The site on this target, a DUF6318 domain-containing protein from Actinomyces, posed a problem of mixed chemistry. Its strands and flanking loops present backbone groups, tyrosines and small hydrophobic patches among many acidic side chains, so a binder must cover the nonpolar surface without leaving polar groups buried and unpartnered.

Target sequence: MDEQTPEGAIATAEYLLSLIPYISATGDLSLWQEHTEDSGCVFCQSVTDNTNSLHAQGGWEEIWNTNVTQSGYADPEQGYHYSRVDLVFDHDAVYRYDGSGSDPQVYEAQTQKMMTFALIYRDGQWLLGEAEVYEEDQ

Starting minibinder, 69 residues: MKLKRIPGTVKIPKLDDDGEIVPKEVQPPFYWRNNDGDDDDEIDDELLEKIIEAHYRLYAKELRRLLRR

A model of the two together, with the target as the first chain:
């Protein structure tokens, strides 16, 4: 994942996707933040805020798993700086505890979910500059 | 596990001469890979539309960041 290649970018995005269950389960953002830009990433800020808010009230998620089934890569277009990686993946059910002692909120398992990552190679590694989770309700 | 180039054009946002953000057709080197088959290298058309839309949204965000400078 530290190679400046399409394969390295895809590997970075897969790693970042795998970290999402970990940060929600533990509240530990350190690995996530090693691979994200310091500022400007709205998705990154949302991840940070949601994680800190959940864990501050004593909540967490049980670990859940992802399975990437398809990947895409595109170089930056002229005038732009970020490469694009697309991941199509399945994930299992998510059990979220809000810290109140109530039964968990359950988010159903999903198939063919898609995220697109904007990545930039800097100082020997790919960094996340922005991401989109595709929503079909448009 | 090999990336395969997908032919065609996509739209990305760019500024026109009047300073308006408009879609422009470009021919990006776009690569795709299926993890579950090794024999299927065609991307589903519906999925490709989703990808093009997501790319446009991310490009639009990047363009707005550049314009704030």
């Amino acid at each position: 994942m530290d190679e400046q290649t399409p394969e390295g970018a895809i590997a970075t995005a897969e790693y970042l996707l795998s970290l999402i269950p970990y940060i929600s389960a533990t509240g530990d953002l350190s690995l996530w933040q090693e691979h994200t830009e310091d500022s400007g990433c709205v998705f990154c800020q949302s991840v940070t805020d949601n994680t800190n808010s959940l864990h501050a009230q004593g909540g967490w998620e049980e670990i859940w798993n992802t399975n990437v089934t398809q990947s895409g890569y595109a170089d930056p277009e002229q005038g732009y700086h970020y490469s694009r990686v697309d991941l199509v993946f399945d994930h299992d059910a998510v059990y979220r505890y809000d810290g109140s002692g109530s039964d968990p909120q359950v988010y159903e398992a999903q198939t063919q979910k898609m995220m697109t990552f904007a990545l930039i190679y800097r100082d020997g590694q790919w960094l996340l500059g922005e991401a989109e989770v595709y929503e079909e309700d448009q | 596990m090999k990336l395969k180039r997908i032919p065609g054009t996509v739209k990305i946002p760019k500024l026109d001469d009047d300073g308006e953000i408009v879609p422009k057709e470009v021919q990006p080197p776009f690569y795709w890979r299926n993890n579950d088959g090794d024999d299927d290298d065609e991307i589903d058309d519906e999925l490709l539309e989703k990808i093009i839309e997501a790319h446009y949204r991310l490009y639009a965000k990047e363009l707005r960041r550049l314009l704030r400078r």

All structures and binding outcomes here were computed from models of the complex, not measured.

## Candidate 1: I12L, A54P, R65V

This variant's predicted affinity probably sank far below that of the starting design, which remained the current lead. Binder Ile12 had rested against target Glu77 and Tyr80, while binder Arg65 formed a salt bridge with target Glu130. The variant could not be placed reliably. Pro54 was a reasonable suspect, since proline interrupts a helix's backbone hydrogen bonding.

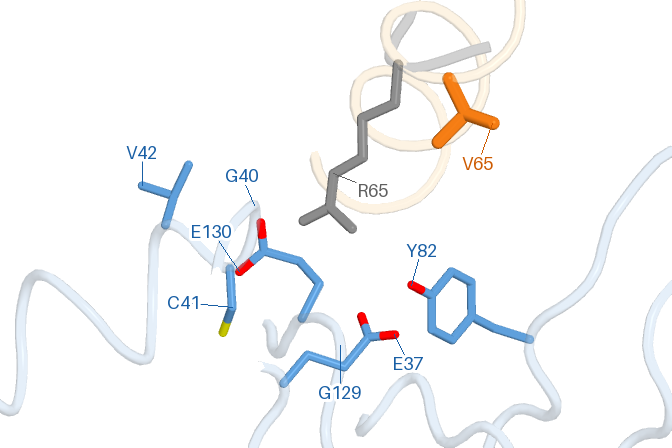
R65V is overlaid on the earlier pose near target Gly40, Gly129 and Glu130, with the old side chain gray, the new one orange and target residues blue. The close-ups each come from a single predicted structure, whose polar contacts are dashed; the text follows the consensus of the predictions, so the two can differ.

## Candidate 2: I51W, Y59P, K61R

By the model's account, these substitutions likely diminished binding greatly. On the binder helix, Ile51 had met target Asp86 and Met114, Tyr59 target Glu77, Tyr80 and Arg84, and Lys61 target Glu130 and Glu132. No dependable complex emerged. A helical proline or crowding by tryptophan could each have been responsible.

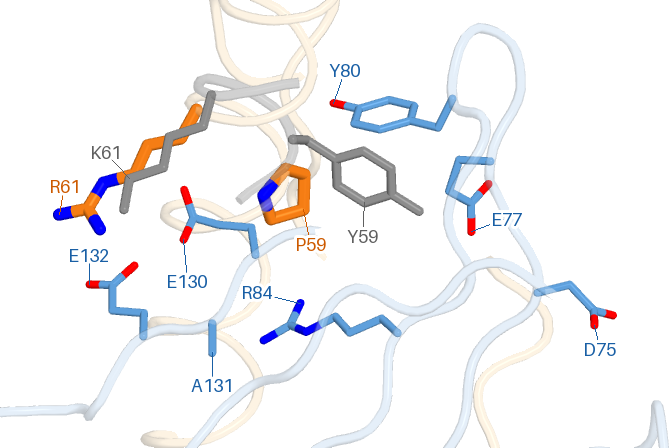
Y59P and K61R are shown with target Glu77, Tyr80, Arg84, Glu130 and Glu132.

## Candidate 3: R57Y, L58E, Y59M

Against the current lead, this trio likely lost heavily on predicted binding. Binder Leu58, in the middle of the altered stretch of helix, had covered target Arg84, Thr116 and Glu130 through Glu132. The variant's position was uncertain, but a carboxylate beside those glutamates would plausibly be repelled.

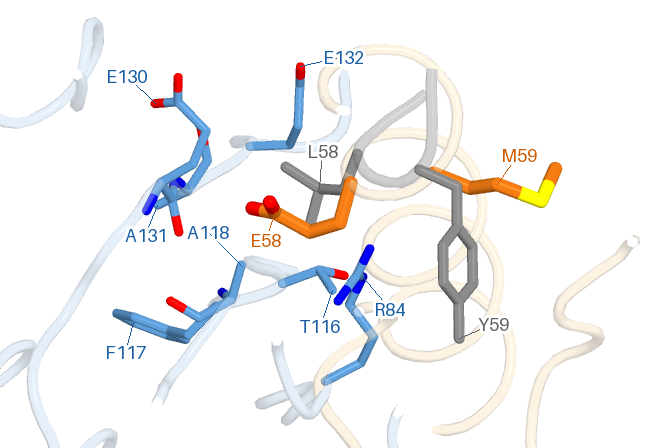
L58E and Y59M are overlaid on the earlier pose near target Arg84, Thr116, Glu130 and Glu132.

## Candidate 4: P29G, L58E, Y59L

The call here was that predicted binding went down. Again the model found no convincing placement, and the recurrence of L58E strengthened the suspicion against it without isolating it. Replacing binder Pro29, which had touched target Asp75, with glycine may also have loosened its strand.

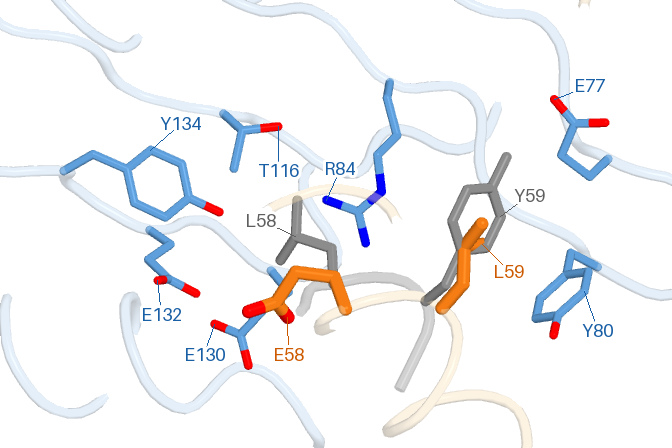
L58E and Y59L are shown with target Glu77, Tyr80, Arg84, Thr116 and Glu132.

## Candidate 5: I12V, F30Y, K50R

This variant's modelled affinity probably rose above the current lead's, and all three substitutions were carried forward. Binder Phe30, on a strand, had touched only target Tyr73; tyrosine also reached target Gly72 and Ala74 and hydrogen-bonded to Asp86. Binder Val12 kept the isoleucine's contacts, while helical Arg50 stayed against target Tyr134 and traded a salt bridge to Glu136 for contact with Met114. A hydroxyl meeting a carboxylate was an attractive explanation, though it was never tested alone.

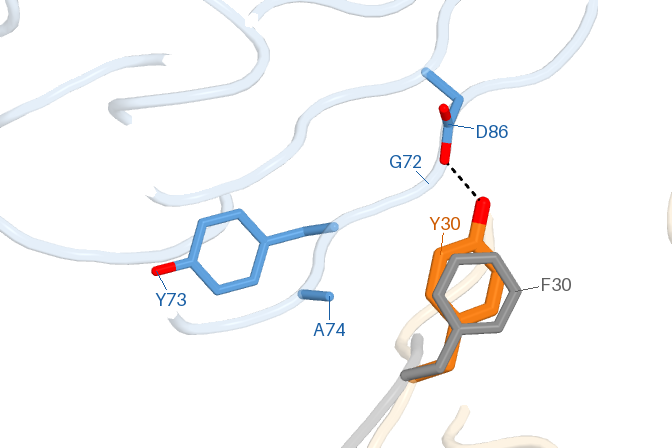
F30Y is shown with target Gly72, Tyr73, Ala74 and Asp86.

## Candidate 6: K14Y, L58W, K61R

The model indicated that this set likely diminished binding. Binder Trp58 reached target Tyr82 and Ala118 but gave up Thr116, Ala131 and Glu132, suggesting that the ring fitted the leucine's space poorly. At binder position 61 the salt bridge moved from target Glu132 to Glu130. Binder Tyr14 kept the hydrogen bond to target Gln78's backbone and added contact with Tyr80.

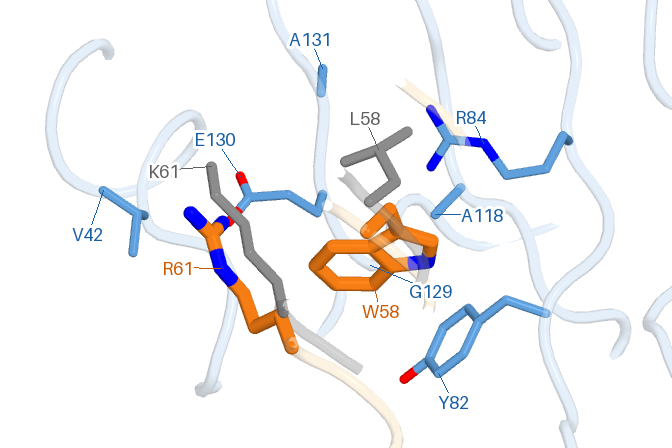
L58W and K61R are shown with target Tyr82, Arg84, Ala118 and Glu130.

## Candidate 7: K14R, R33W, R65L

These substitutions likely tied with the current lead on predicted binding and were not kept. Binder Trp33 lay against target Ser71 and Gly72, surrendering the arginine's salt bridge to Glu14 and hydrogen bonds to Ser71. Binder Leu65 lost its predecessor's polar contacts and only grazed target Gly40, while binder Arg14 still bonded to target Gln78. The lost interactions were apparently dispensable or compensated, perhaps by binder Tyr31 settling against target Gly72 and Tyr73.

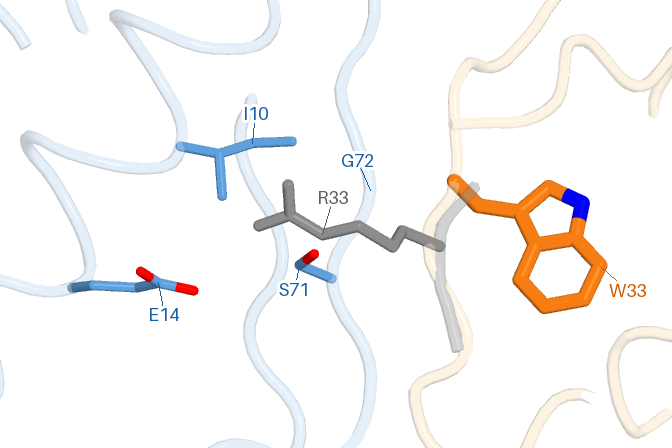
R33W is shown with target Ile10, Glu14, Ser71 and Gly72.

## Candidate 8: V12E, I51L, Y59K

The prediction for this set was that binding went sharply down. Binder Val12 and Tyr59 had both leaned on target Glu77 and Tyr80, and the variant had no trustworthy arrangement. Introducing charges into that shared patch seemed a likelier cause than the conservative I51L.

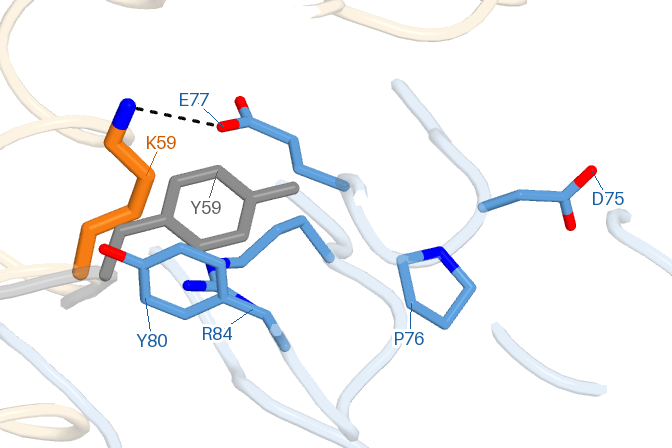
Y59K is shown with target Asp75, Glu77, Tyr80 and Arg84.

## Candidate 9: R33H, I51N

This variant's computed affinity probably fell below the current lead's. Binder His33 kept backbone pairing with target Ser71 but lost the salt bridge to Glu14. Binder Asn51 still touched target Asp86 and Met114. Since candidate 7 had tolerated losing that bridge, the cost may have come from making position 51 polar beside the methionine.

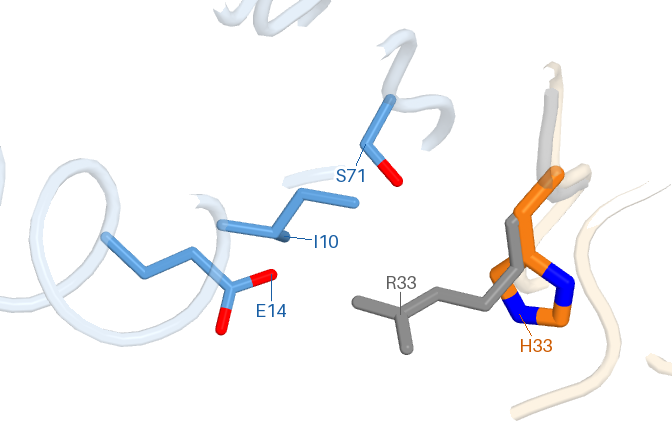
R33H is shown with target Ile10, Glu14 and Ser71.

## Candidate 10: N35L, E62D, L66K

According to the model, these substitutions likely weakened binding. In a binder loop, Leu35 preserved backbone pairing with target Thr69 but could not replace the asparagine's hydrogen bond to Val68. On the helix, the shorter Asp62 lost its links to target His81 and Arg84. A new hydrogen bond from binder Lys66 to target Gly79's backbone apparently did not compensate.

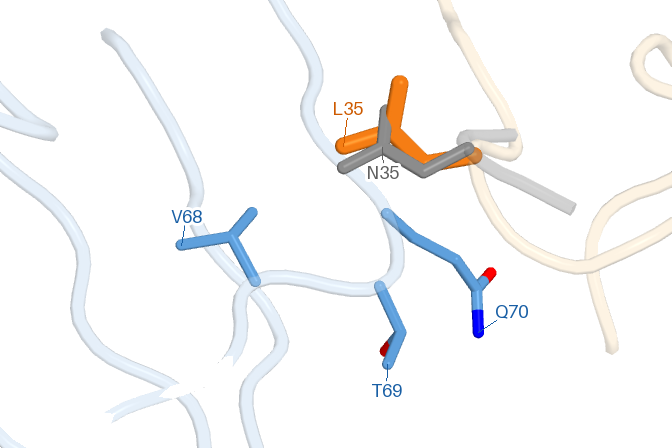
N35L is shown with target Val68, Thr69 and Gln70.

## Candidate 11: A54K, E62D

Against the current lead, this pair likely lost on predicted binding. Binder Ala54 had hardly reached the target, whereas lysine contacted target Thr116 and Tyr134, bridged to Glu132 and bonded to Val133's backbone. However, binder Arg50 left target Met114 and Tyr134, and binder Asp62 kept the bridge to target Arg84 but lost His81 and Tyr82. Either loss might have outweighed the gains.

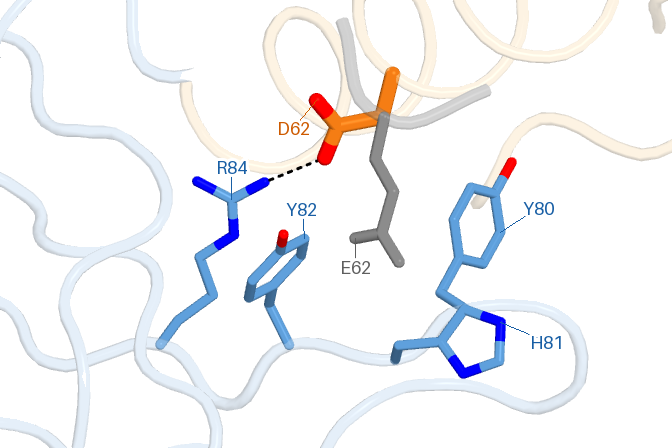
E62D is shown with target Tyr80, His81, Tyr82 and Arg84.

## Candidate 12: V12R, W32Q, K61R

The call for this trio was that predicted binding dropped steeply. Binder Trp32 had lain along target Gln70, Ser71 and Gly72. Without a reliable complex the cause stayed open, but both removing that aromatic ring and again charging binder position 12 were plausible liabilities.

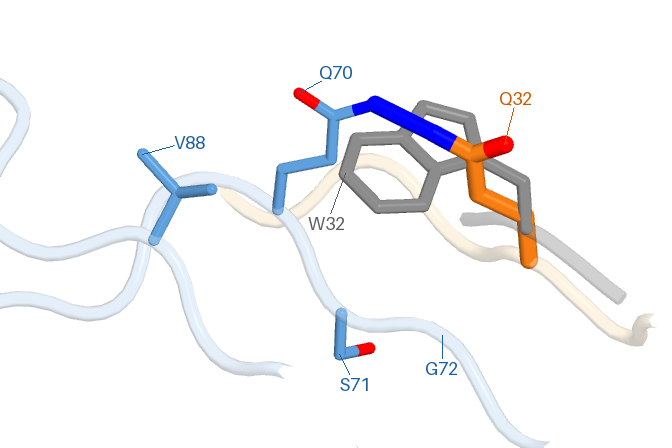
W32Q is shown with target Gln70, Ser71, Gly72 and Val88.

## Candidate 13: Y31L, R33Y, R57Y

This variant's expected affinity probably sank below the current lead's. Binder Leu31 and Tyr33 maintained backbone pairing with target Tyr73 and Ser71, and binder Tyr57 still met target Glu132. The bridge to target Glu14 vanished and binder Leu3 lost target Pro6 and Glu7, but candidate 7 had tolerated both changes, so the contacts did not clearly explain the decline.

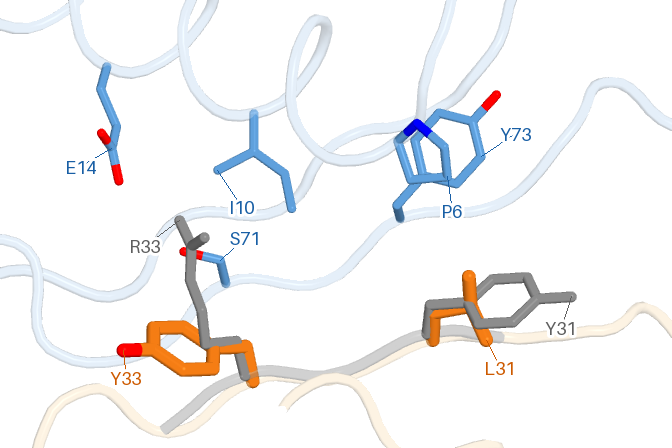
R33Y and Y31L are shown with target Pro6, Glu14, Ser71 and Tyr73.

## Candidate 14: P13R, Y30F, Y31L

In the model, these strand substitutions likely diminished binding severely. The variant could not be docked with confidence. Y30F removed the hydroxyl that met target Asp86, although the starting design had managed without it. Losing the rigidity of binder Pro13, whose backbone bonded to target Tyr80, may have added to the damage.

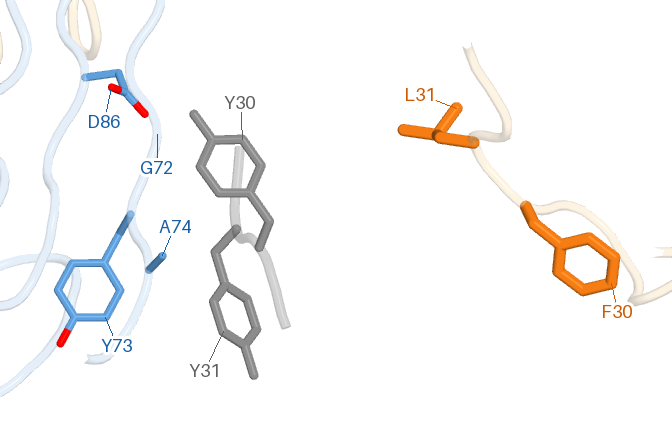
Y30F and Y31L are overlaid on the earlier pose near target Gly72, Tyr73, Ala74 and Asp86.

## Candidate 15: W32F, E46D, Y59L

Against the current lead, this set likely won on predicted binding, and all three substitutions were kept. Binder Leu59 retained contact with target Glu77, Tyr80 and Arg84 without the tyrosine's hydrogen bond. Binder Phe32 touched only target Gln70, and position 46 remained without a lasting contact. Nearby, binder His55 gained a hydrogen bond to target Arg84, so smaller side chains may have let the interface settle. Y59L now looked an unlikely culprit in candidate 4.

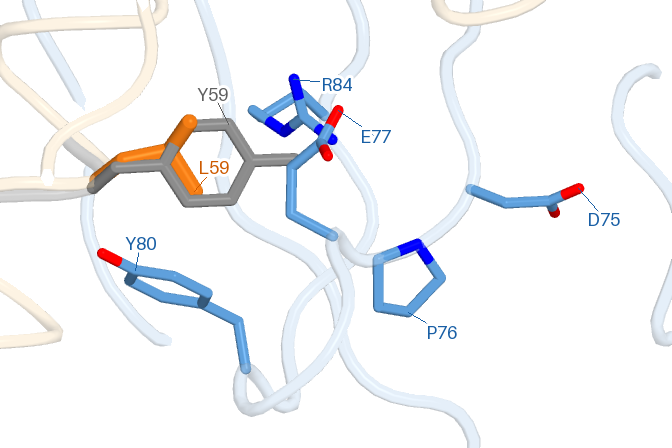
Y59L is shown with target Glu77, Tyr80 and Arg84.

## Candidate 16: Y31G, L47P

The prediction for this pair was that binding went far down. Binder Tyr31 had paired with target Tyr73 and touched Pro6, while binder Leu47 rested on target Val88. No credible complex resulted. Glycine in a strand and proline in a helix could both have destabilized the binder.

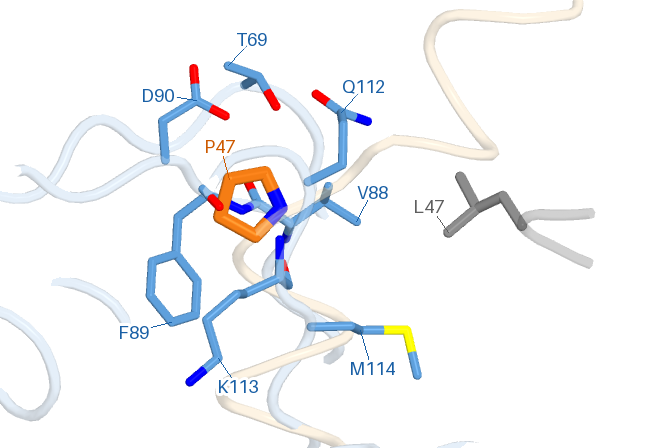
L47P is overlaid on the earlier pose near target Val88, Gln112 and Met114.

## Candidate 17: K14R, A54N

This variant's predicted affinity probably rose far above the current lead's, and both substitutions were kept. Where binder Ala54 had only brushed target Met114, Thr116 and Tyr134, asparagine fitted against them and hydrogen-bonded to Thr116 and the backbone of Glu132. Binder Arg14 simply preserved the bond to target Gln78. Asn54 was therefore the likelier contributor, though neither substitution was tested alone.

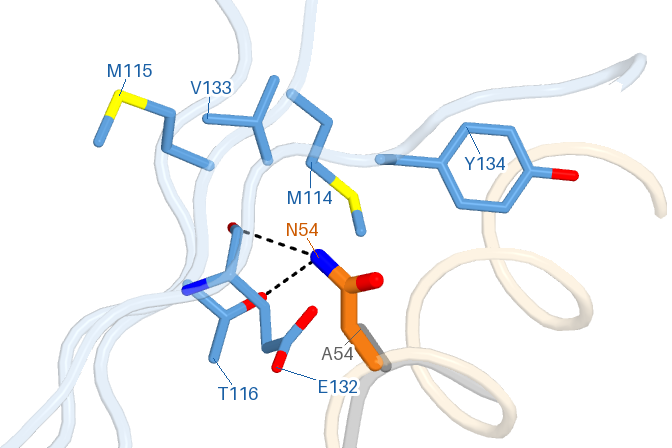
A54N is shown with target Met114, Thr116, Glu132 and Tyr134.

## The resulting design

Candidate 17 was the best overall and was predicted to bind far better than the start. It carried I12V, K14R, F30Y, W32F, E46D, K50R, A54N and Y59L.

Final sequence: MKLKRIPGTVKVPRLDDDGEIVPKEVQPPYYFRNNDGDDDDEIDDDLLERIIENHYRLLAKELRRLLRR

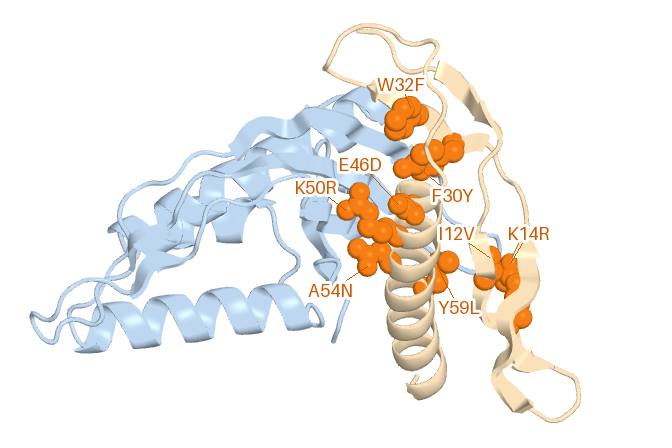
The final complex is shown with the target pale blue, the binder pale orange and side chains that differ from the start as orange spheres.

The predictions favored a binder that paired its backbone with target Thr69, Ser71 and Tyr73 and laid a helix across the neighboring strands. Along the pairing segment, the preferred designs had a hydroxyl-bearing aromatic at binder position 30 for target Asp86, aromatics at binder positions 31 and 32, and asparagine at 35. The target's Glu77 and Tyr80 patch suited uncharged, hydrophobic side chains at binder positions 12 and 59.

On the binder helix, the favored pattern was a hydrophobic residue at 51, a compact neutral hydrogen-bonding residue at 54, leucine at 58 and the reach of glutamate at 62. Binder His55, never varied, engaged target Arg84 and Asp86. The predictions argued against helical prolines, glycine in the pairing strand, charges at binder positions 12 or 59, and an acidic or oversized residue at 58. Because substitutions always came in groups, each of these preferences remained an inference.